The nanobody in this run covers a mostly helical patch on its target, an RNA binding protein. One helix near the start of the chain supplies much of the surface, and a second helix, nearby loops and a strand add hydrophobic side chains beside it.

Target sequence: MKLELIQALGHAAEGQTVGWIGNRWKEIGDDFLFAHKVCGDIPGIAICKANGREEISFHNGGRLVFLTPHRSRGFSLDRAYIPVRASEELLSSILPALDTTGGPVIAY

Starting nanobody: EVQLVESGGGLVQAGGSLRLSCAASGSISNVAFMGWYRQAPGKQRVVVASIDSDGEAYYSNSVKGRFTISRDNAKNTVYLQMNSLKPEDTAVYYCWLLDLTTGEYWGQGTQVTVSS

Folding the sequences together gives this model.
Amino acid sequence: MKLELIQALGHAAEGQTVGWIGNRWKEIGDDFLFAHKVCGDIPGIAICKANGREEISFHNGGRLVFLTPHRSRGFSLDRAYIPVRASEELLSSILPALDTTGGPVIAY
Amino acid sequence: EVQLVESGGGLVQAGGSLRLSCAASGSISNVAFMGWYRQAPGKQRVVVASIDSDGEAYYSNSVKGRFTISRDNAKNTVYLQMNSLKPEDTAVYYCWLLDLTTGEYWGQGTQVTVSS
């Protein structure tokens, strides 16, 4: 879990729009706090803590966006990280976010 | 520009130990993580361990309890102490570094071979 999140940060730092998705916010809230801790004092990295818009933005345009099925609408993702026990609701909500890119889905 | 140089690989019998080293040089500013990946023949490169700038370590389940990652910030060097080695640990081990402002960097790899 932590190792996959670290990988996701790496892809975002390289300029990708990366989705970190949970079935429910409780599953990923601590993951957002971890990313916040890692990135919080670094120039050129912006953190949005707004409820429903939690995200780490890198200077080069890369993003790590924290999502649940109810909040995934309207994103175009280069890759998505989903829990190994992803719900059918989660899976159906994520497909549109990857349509334009054809990007991979990684289980965490 | 960051350069990573691995060392310490080799041939060892099952149950043995090896210590890998990776020295980072160049322009290093916001190194959040250093770590090790490995790639067995015909398989994808996978993460083995990572260590953050505060020295907190993270391990894959396959190596937890057997491998120890450590970091010398003064030398910009990361180490992987590999104990109780098994034939399934046979792989090319790659040093990895994430600088949050410039991205990921990879070493050229060092071969580790564990014979039964």

Numbering runs sequentially along each chain and follows no antibody scheme. Each round makes substitutions in the parent sequence, the best nanobody so far. Every structure here is computed, and every gain, loss or tie is an estimate that has not been measured.

## Round 1: Position 33

The binder's Phe33, in CDR1, rests against target residues Ile6, Phe34 and Val38. What does Phe33 to Tyr do?

Result: A large predicted loss, with no reliable model of the complex. The added hydroxyl probably finds no polar partner in this greasy patch.

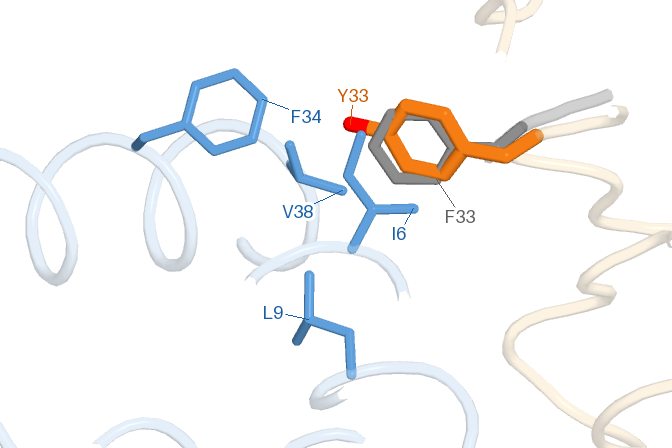
Phe33 to Tyr near Ile6, Leu9, Phe34 and Val38, with the old side chain gray, the new one orange and target residues blue. In every panel, a dashed line is a polar contact in that particular model; the discussion ignores those that don't recur across predictions.

## Round 2: Position 58

Tyr58, in CDR2, lies across the target's Lys2, Leu3, Ile6 and Phe34. How does Tyr58 to Gln fare?

Result: It is expected to reduce affinity sharply, and the binding mode becomes uncertain. A slim, polar amide likely cannot cover the surface that a flat ring does.

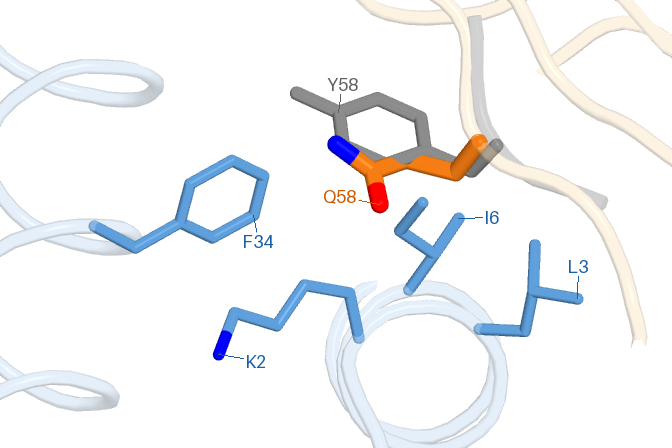
Tyr58 to Gln beside target Lys2, Leu3, Ile6 and Phe34.

## Round 3: Position 59

Next door, the binder's Tyr59 only grazes target Leu3. What comes of Tyr59 to Met?

Result: A predicted gain, so Met59 joins the parent sequence. Methionine brushes Leu3 just as lightly, and the contacts do not explain the improvement.

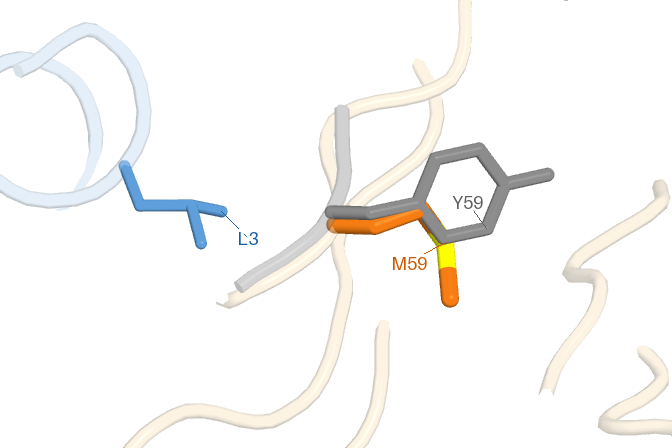
Tyr59 to Met beside target Leu3.

## Round 4: Position 98

Leu98, in CDR3, sits against Leu9 and Gly10 on the target's first helix. What is the effect of Leu98 to Ile?

Result: The predicted loss is large, and no trustworthy pose emerges. Isoleucine is the same size but branches nearer the backbone, which suggests that shape matters in the hollow left by the target's glycine.

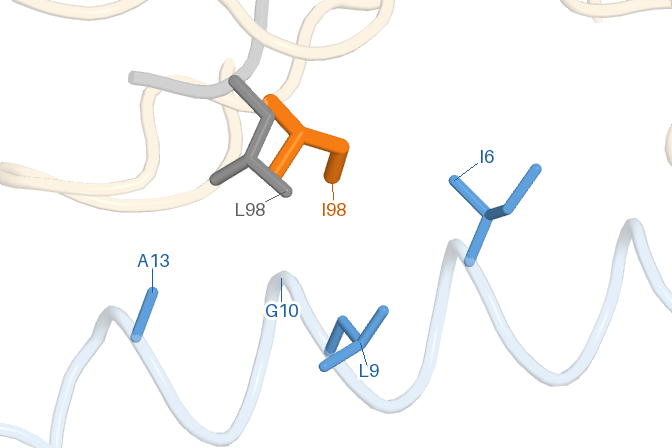
Leu98 to Ile near target Ile6, Leu9, Gly10 and Ala13.

## Round 5: Position 100

Further along CDR3, Leu100 nestles among the target's Val38, Cys39 and Ile42. How does Leu100 to Pro turn out?

Result: Affinity is expected to fall steeply, and the nanobody cannot be placed with confidence. Proline has less reach into this hydrophobic cluster and may also distort the loop.

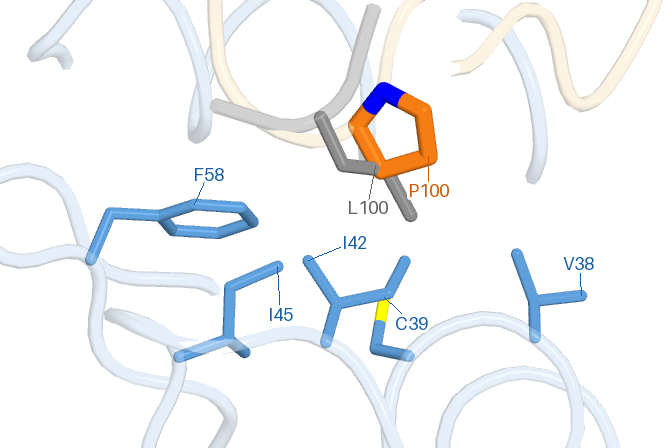
Leu100 to Pro near target Val38, Cys39, Ile42, Ile45 and Phe58.

## Round 6: Position 98

The parent sequence has Leu98 against target Leu9 and Gly10. What about Leu98 to Trp?

Result: A large predicted loss, without a dependable pose. The indole is probably too bulky this close to the helix. Together with isoleucine, it implies that hydrophobicity alone is not enough.

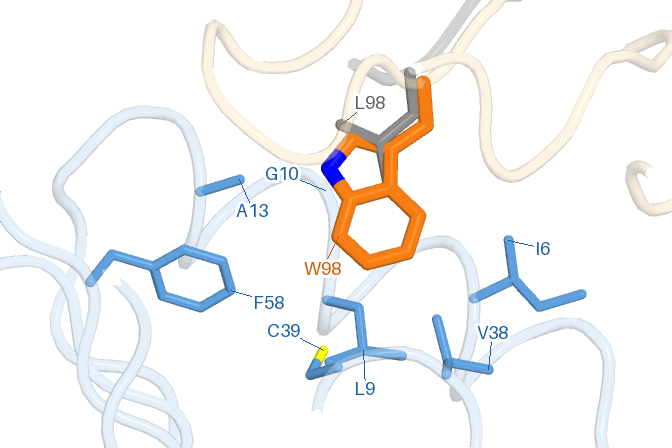
Leu98 to Trp among target residues including Leu9, Gly10, Val38 and Phe58.

## Round 7: Positions 58 and 100

The binder's Tyr58 covers target Lys2, Leu3, Ile6 and Phe34, while its Leu100 meets Val38, Cys39 and Ile42. What happens when Tyr58 to Phe accompanies Leu100 to Arg?

Result: The pair is expected to reduce affinity greatly and yields no convincing complex. Burying arginine's charge among hydrophobic residues could be costly, but this round cannot separate the substitutions.

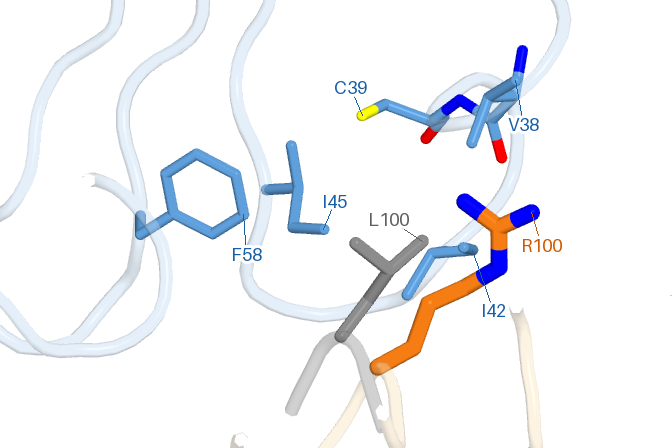
Leu100 to Arg, overlaid on the earlier pose, near target Val38, Cys39 and Ile42.

## Round 8: Positions 100 and 103

In CDR3, Leu100 contacts target Val38, Cys39 and Ile42, and Gly103 skims Ala13 and Glu14. How do Leu100 to Asp and Gly103 to Tyr perform together?

Result: A large predicted loss, with the pose left unresolved. Aspartate brings charge to an oily site and tyrosine may crowd the helix, so either or both could be responsible.

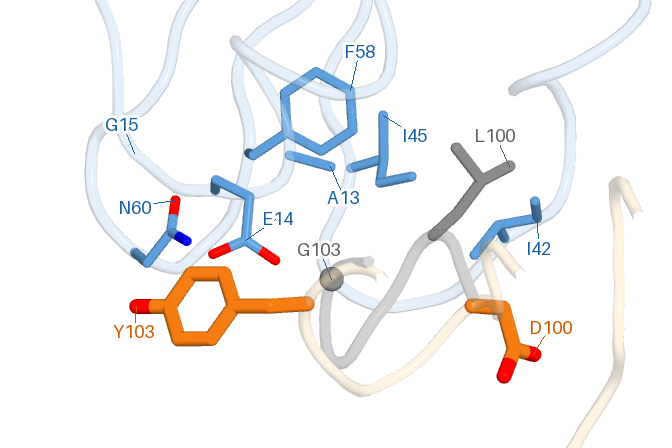
Leu100 to Asp and Gly103 to Tyr, overlaid on the earlier pose, near target Ala13, Glu14, Ile42 and Phe58.

## Round 9: Positions 30 and 104

Asn30, in CDR1, touches target Ile42. Glu104, in CDR3, leans on target Gly10 and Glu14, with a backbone hydrogen bond to the latter. What follows from Asn30 to Tyr plus Glu104 to Gln?

Result: The pair is expected to enhance affinity, and both are carried forward. Tyr30 reaches target Pro43 as well as Ile42, while Gln104 keeps the glutamate's contacts. Broader packing could help, as could removing a negative charge beside Glu14, but neither substitution is tested alone.

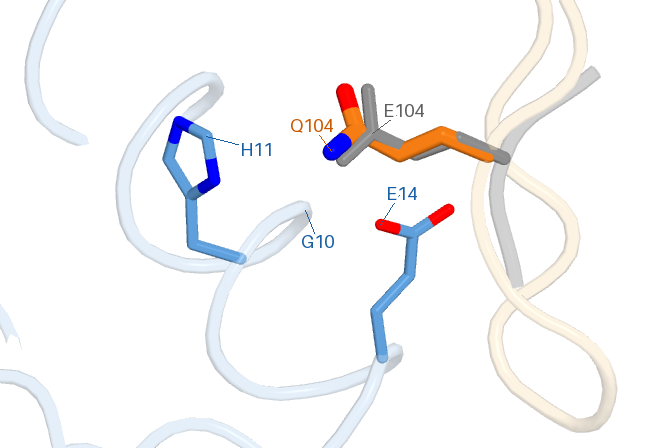
Glu104 to Gln beside target Gly10, His11 and Glu14.

## Round 10: Position 58

Tyr58 still spans the target's Lys2, Leu3, Ile6 and Phe34. What does Tyr58 to Phe do by itself?

Result: Predicted affinity is essentially unchanged, and the parent sequence keeps tyrosine. Phenylalanine makes the same contacts, so the ring appears to matter more than the hydroxyl. This also points to arginine as the likelier cause of the loss in round 7.

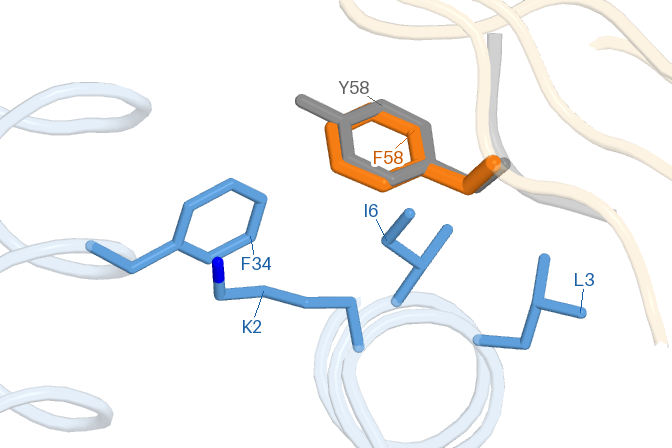
Tyr58 to Phe beside target Lys2, Leu3, Ile6 and Phe34.

## Round 11: Position 103

The binder's Gly103 makes only glancing contact with target Ala13 and Glu14. How does Gly103 to Ser compare?

Result: A predicted gain, and Ser103 enters the parent sequence. Serine settles against Glu14, and the neighboring Gln104 trades its backbone hydrogen bond for new hydrogen bonds to target His11 and Glu14. The binder's Ser50 also meets target Ile6. A small polar side chain may seat the loop better against the helix.

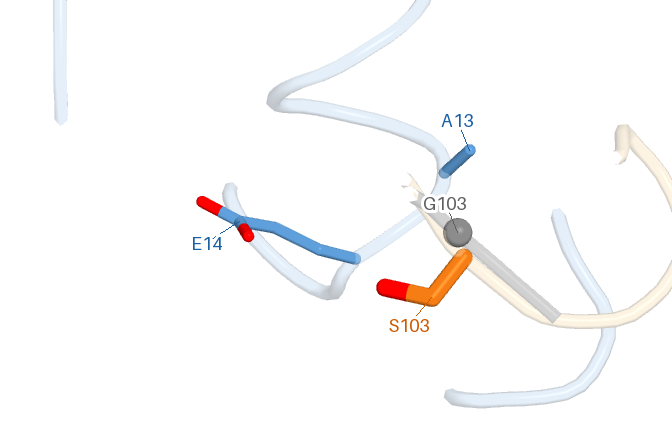
Gly103 to Ser beside target Ala13 and Glu14.

## Round 12: Position 58

Tyr58's ring lies over target Lys2, Leu3, Ile6 and Phe34. Where does Tyr58 to Arg lead?

Result: To a large predicted loss. Arginine touches target Met1 and Phe34 but abandons Lys2, Leu3 and Ile6. Elsewhere, the binder's Phe33 picks up Phe34 and its Ser103 loses Glu14. A positive charge near Lys2 is probably a poor replacement for aromatic packing.

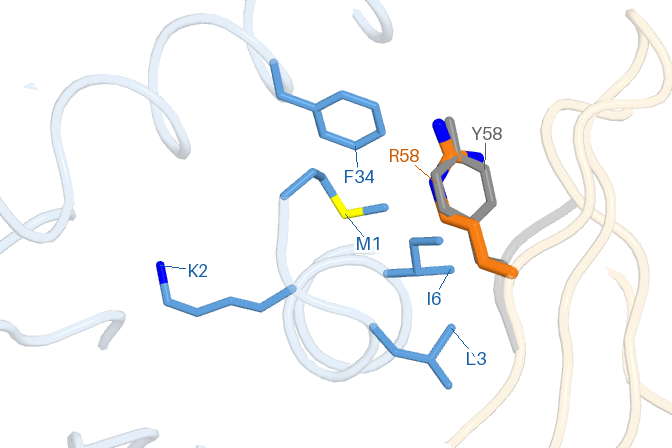
Tyr58 to Arg near target Met1, Lys2, Leu3, Ile6 and Phe34.

## Round 13: Position 33

In the current parent sequence, Phe33 contacts target Ile6 and Val38. What is the outcome of Phe33 to Val?

Result: Expected affinity drops heavily, and no credible pose is found. Valine is nonpolar but probably too short to bridge the two target helices.

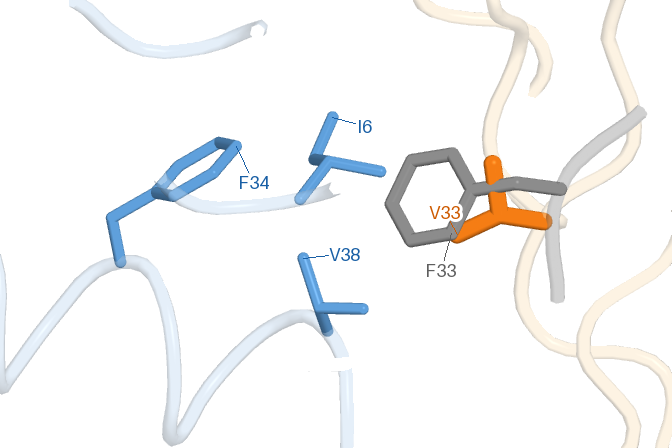
Phe33 to Val near target Ile6, Phe34 and Val38.

## Round 14: Positions 33 and 98

The binder's Phe33 meets target Ile6 and Val38, and its Leu98 meets Leu9 and Gly10. What do Phe33 to Met and Leu98 to Tyr do in combination?

Result: The predicted loss is large and the docking uncertain. Both positions have already proved sensitive to shape, so the blame cannot be assigned to either.

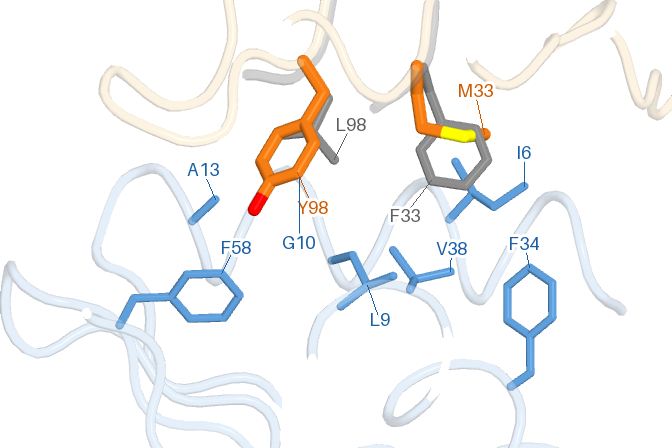
Leu98 to Tyr and Phe33 to Met, overlaid on the earlier pose, near target Ile6, Leu9, Gly10 and Val38.

## Round 15: Position 104

Gln104 rests on target Gly10 and Glu14 and forms hydrogen bonds with His11 and Glu14. How does Gln104 to Arg fare?

Result: It is expected to reduce affinity substantially, even though arginine forms a salt bridge with Glu14 and keeps the bond to His11. The Gly10 contact disappears, the binder's Leu100 loses Cys39, and its Ser103 loses Glu14. Binder Tyr30 and Phe33 do pick up Pro43 and Phe34, but the longer side chain may unseat CDR3.

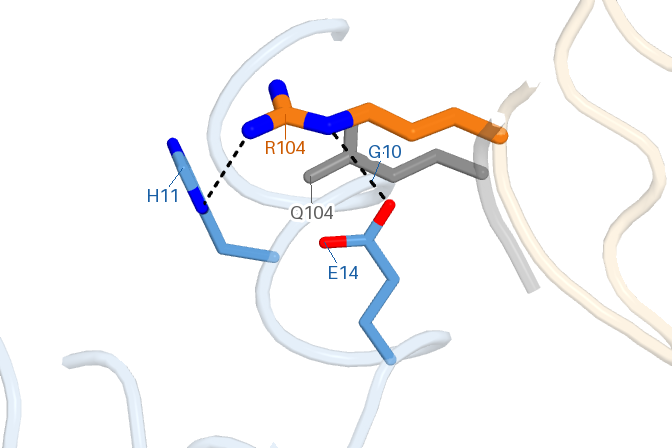
Gln104 to Arg beside target Gly10, His11 and Glu14.

## Round 16: Positions 33 and 104

The binder's Phe33 packs against target Ile6 and Val38, while its Gln104 engages Gly10, His11 and Glu14. What about Phe33 to Met with Gln104 to Asp?

Result: A large predicted loss, with no well-defined complex. Methionine lacks the ring and aspartate puts a negative charge near Glu14, but their separate effects are unknown.

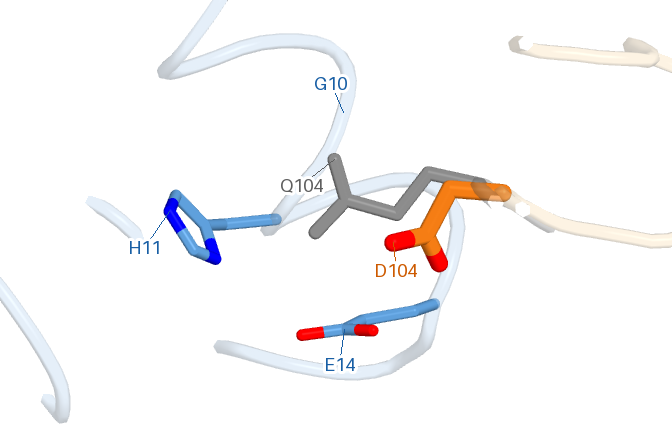
Gln104 to Asp, overlaid on the earlier pose, beside target Gly10, His11 and Glu14.

## Round 17: Position 104

Gln104 lies on target Gly10 and bonds with His11 and Glu14. What does Gln104 to Tyr bring?

Result: Predicted affinity falls a long way, and the pose is unreliable. A rigid ring likely cannot reproduce the amide's close fit and hydrogen bonding.

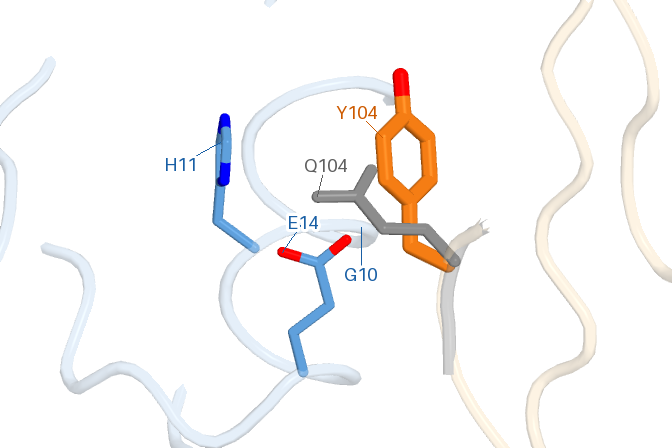
Gln104 to Tyr beside target Gly10, His11 and Glu14.

## Round 18: Position 103

The binder's Ser103 sits against target Glu14. What is the effect of Ser103 to Ala?

Result: A large predicted loss. Alanine hardly reaches Glu14, and other contacts vanish: binder Ser50 with Ile6, Leu100 with Cys39, and Gln104's hydrogen bond with His11. Serine's hydroxyl may help position the loop, while alanine offers neither that polarity nor glycine's flexibility.

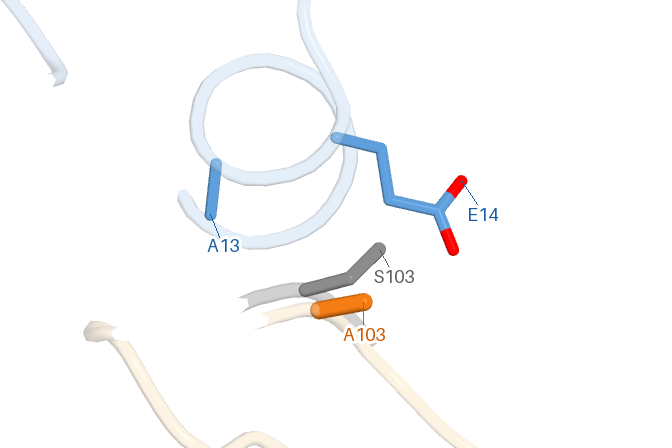
Ser103 to Ala beside target Ala13 and Glu14.

## Round 19: Positions 59 and 103

The binder's Met59 brushes target Leu3, and its Ser103 contacts Glu14. What happens with Met59 to Tyr and Ser103 to Gly, which restore the starting residues?

Result: A predicted loss, consistent with rounds 3 and 11, though each substitution's share is unclear. Both restored residues only graze the target. Gln104 returns to its backbone bond with Glu14, giving up the newer bonds to His11 and Glu14. Binder Ser50 loses Ile6, while Tyr30 and Phe33 regain Pro43 and Phe34.

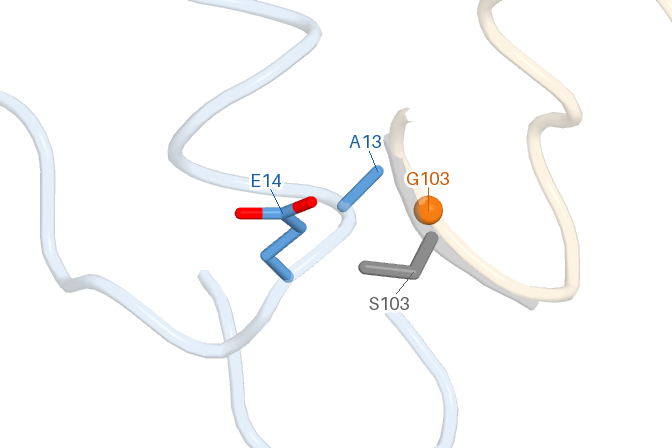
Ser103 to Gly beside target Ala13 and Glu14.

## What this target wants

The best design comes from round 11 and carries Asn30 to Tyr, Tyr59 to Met, Gly103 to Ser and Glu104 to Gln. It has a confidently modelled interface and a large predicted gain over the start.

Final nanobody: EVQLVESGGGLVQAGGSLRLSCAASGSISYVAFMGWYRQAPGKQRVVVASIDSDGEAYMSNSVKGRFTISRDNAKNTVYLQMNSLKPEDTAVYYCWLLDLTTSQYWGQGTQVTVSS

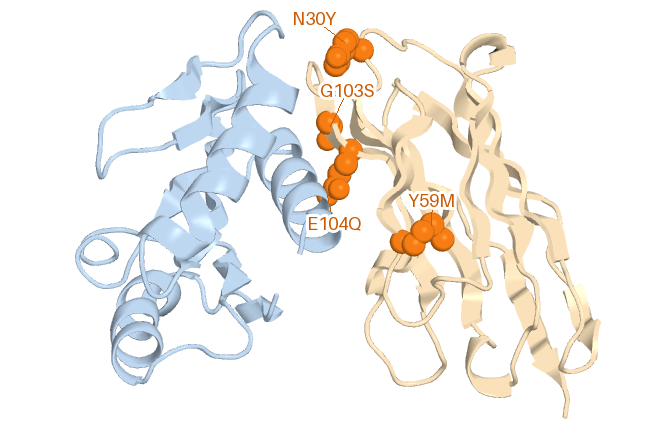
The final complex, with the target pale blue, the binder pale orange and side chains that differ from the start as orange spheres.

The predictions favor a closely fitted hydrophobic core. The binder needs an aromatic ring at 58, either tyrosine or phenylalanine, over target Lys2, Leu3, Ile6 and Phe34. It does best with phenylalanine at 33 against Ile6 and Val38, leucine at 98 against Leu9 and Gly10, and leucine at 100 among Val38, Cys39, Ile42 and the target's Phe58. Binder Tyr37, Val47, Ser50 and Trp96 also touch the first helix but are never varied.

Near target His11 and Glu14, the predictions favor neutral polar side chains: serine at binder position 103 and glutamine at 104. Tyr30 is supported only as part of a pair, and Met59 helps for reasons the contacts do not show.

They argue against charge in the hydrophobic core, changes of size or branching at 33 and 98, an added hydroxyl at 33, proline at 100, alanine at 103 and bulky residues at 104, even one that makes a salt bridge.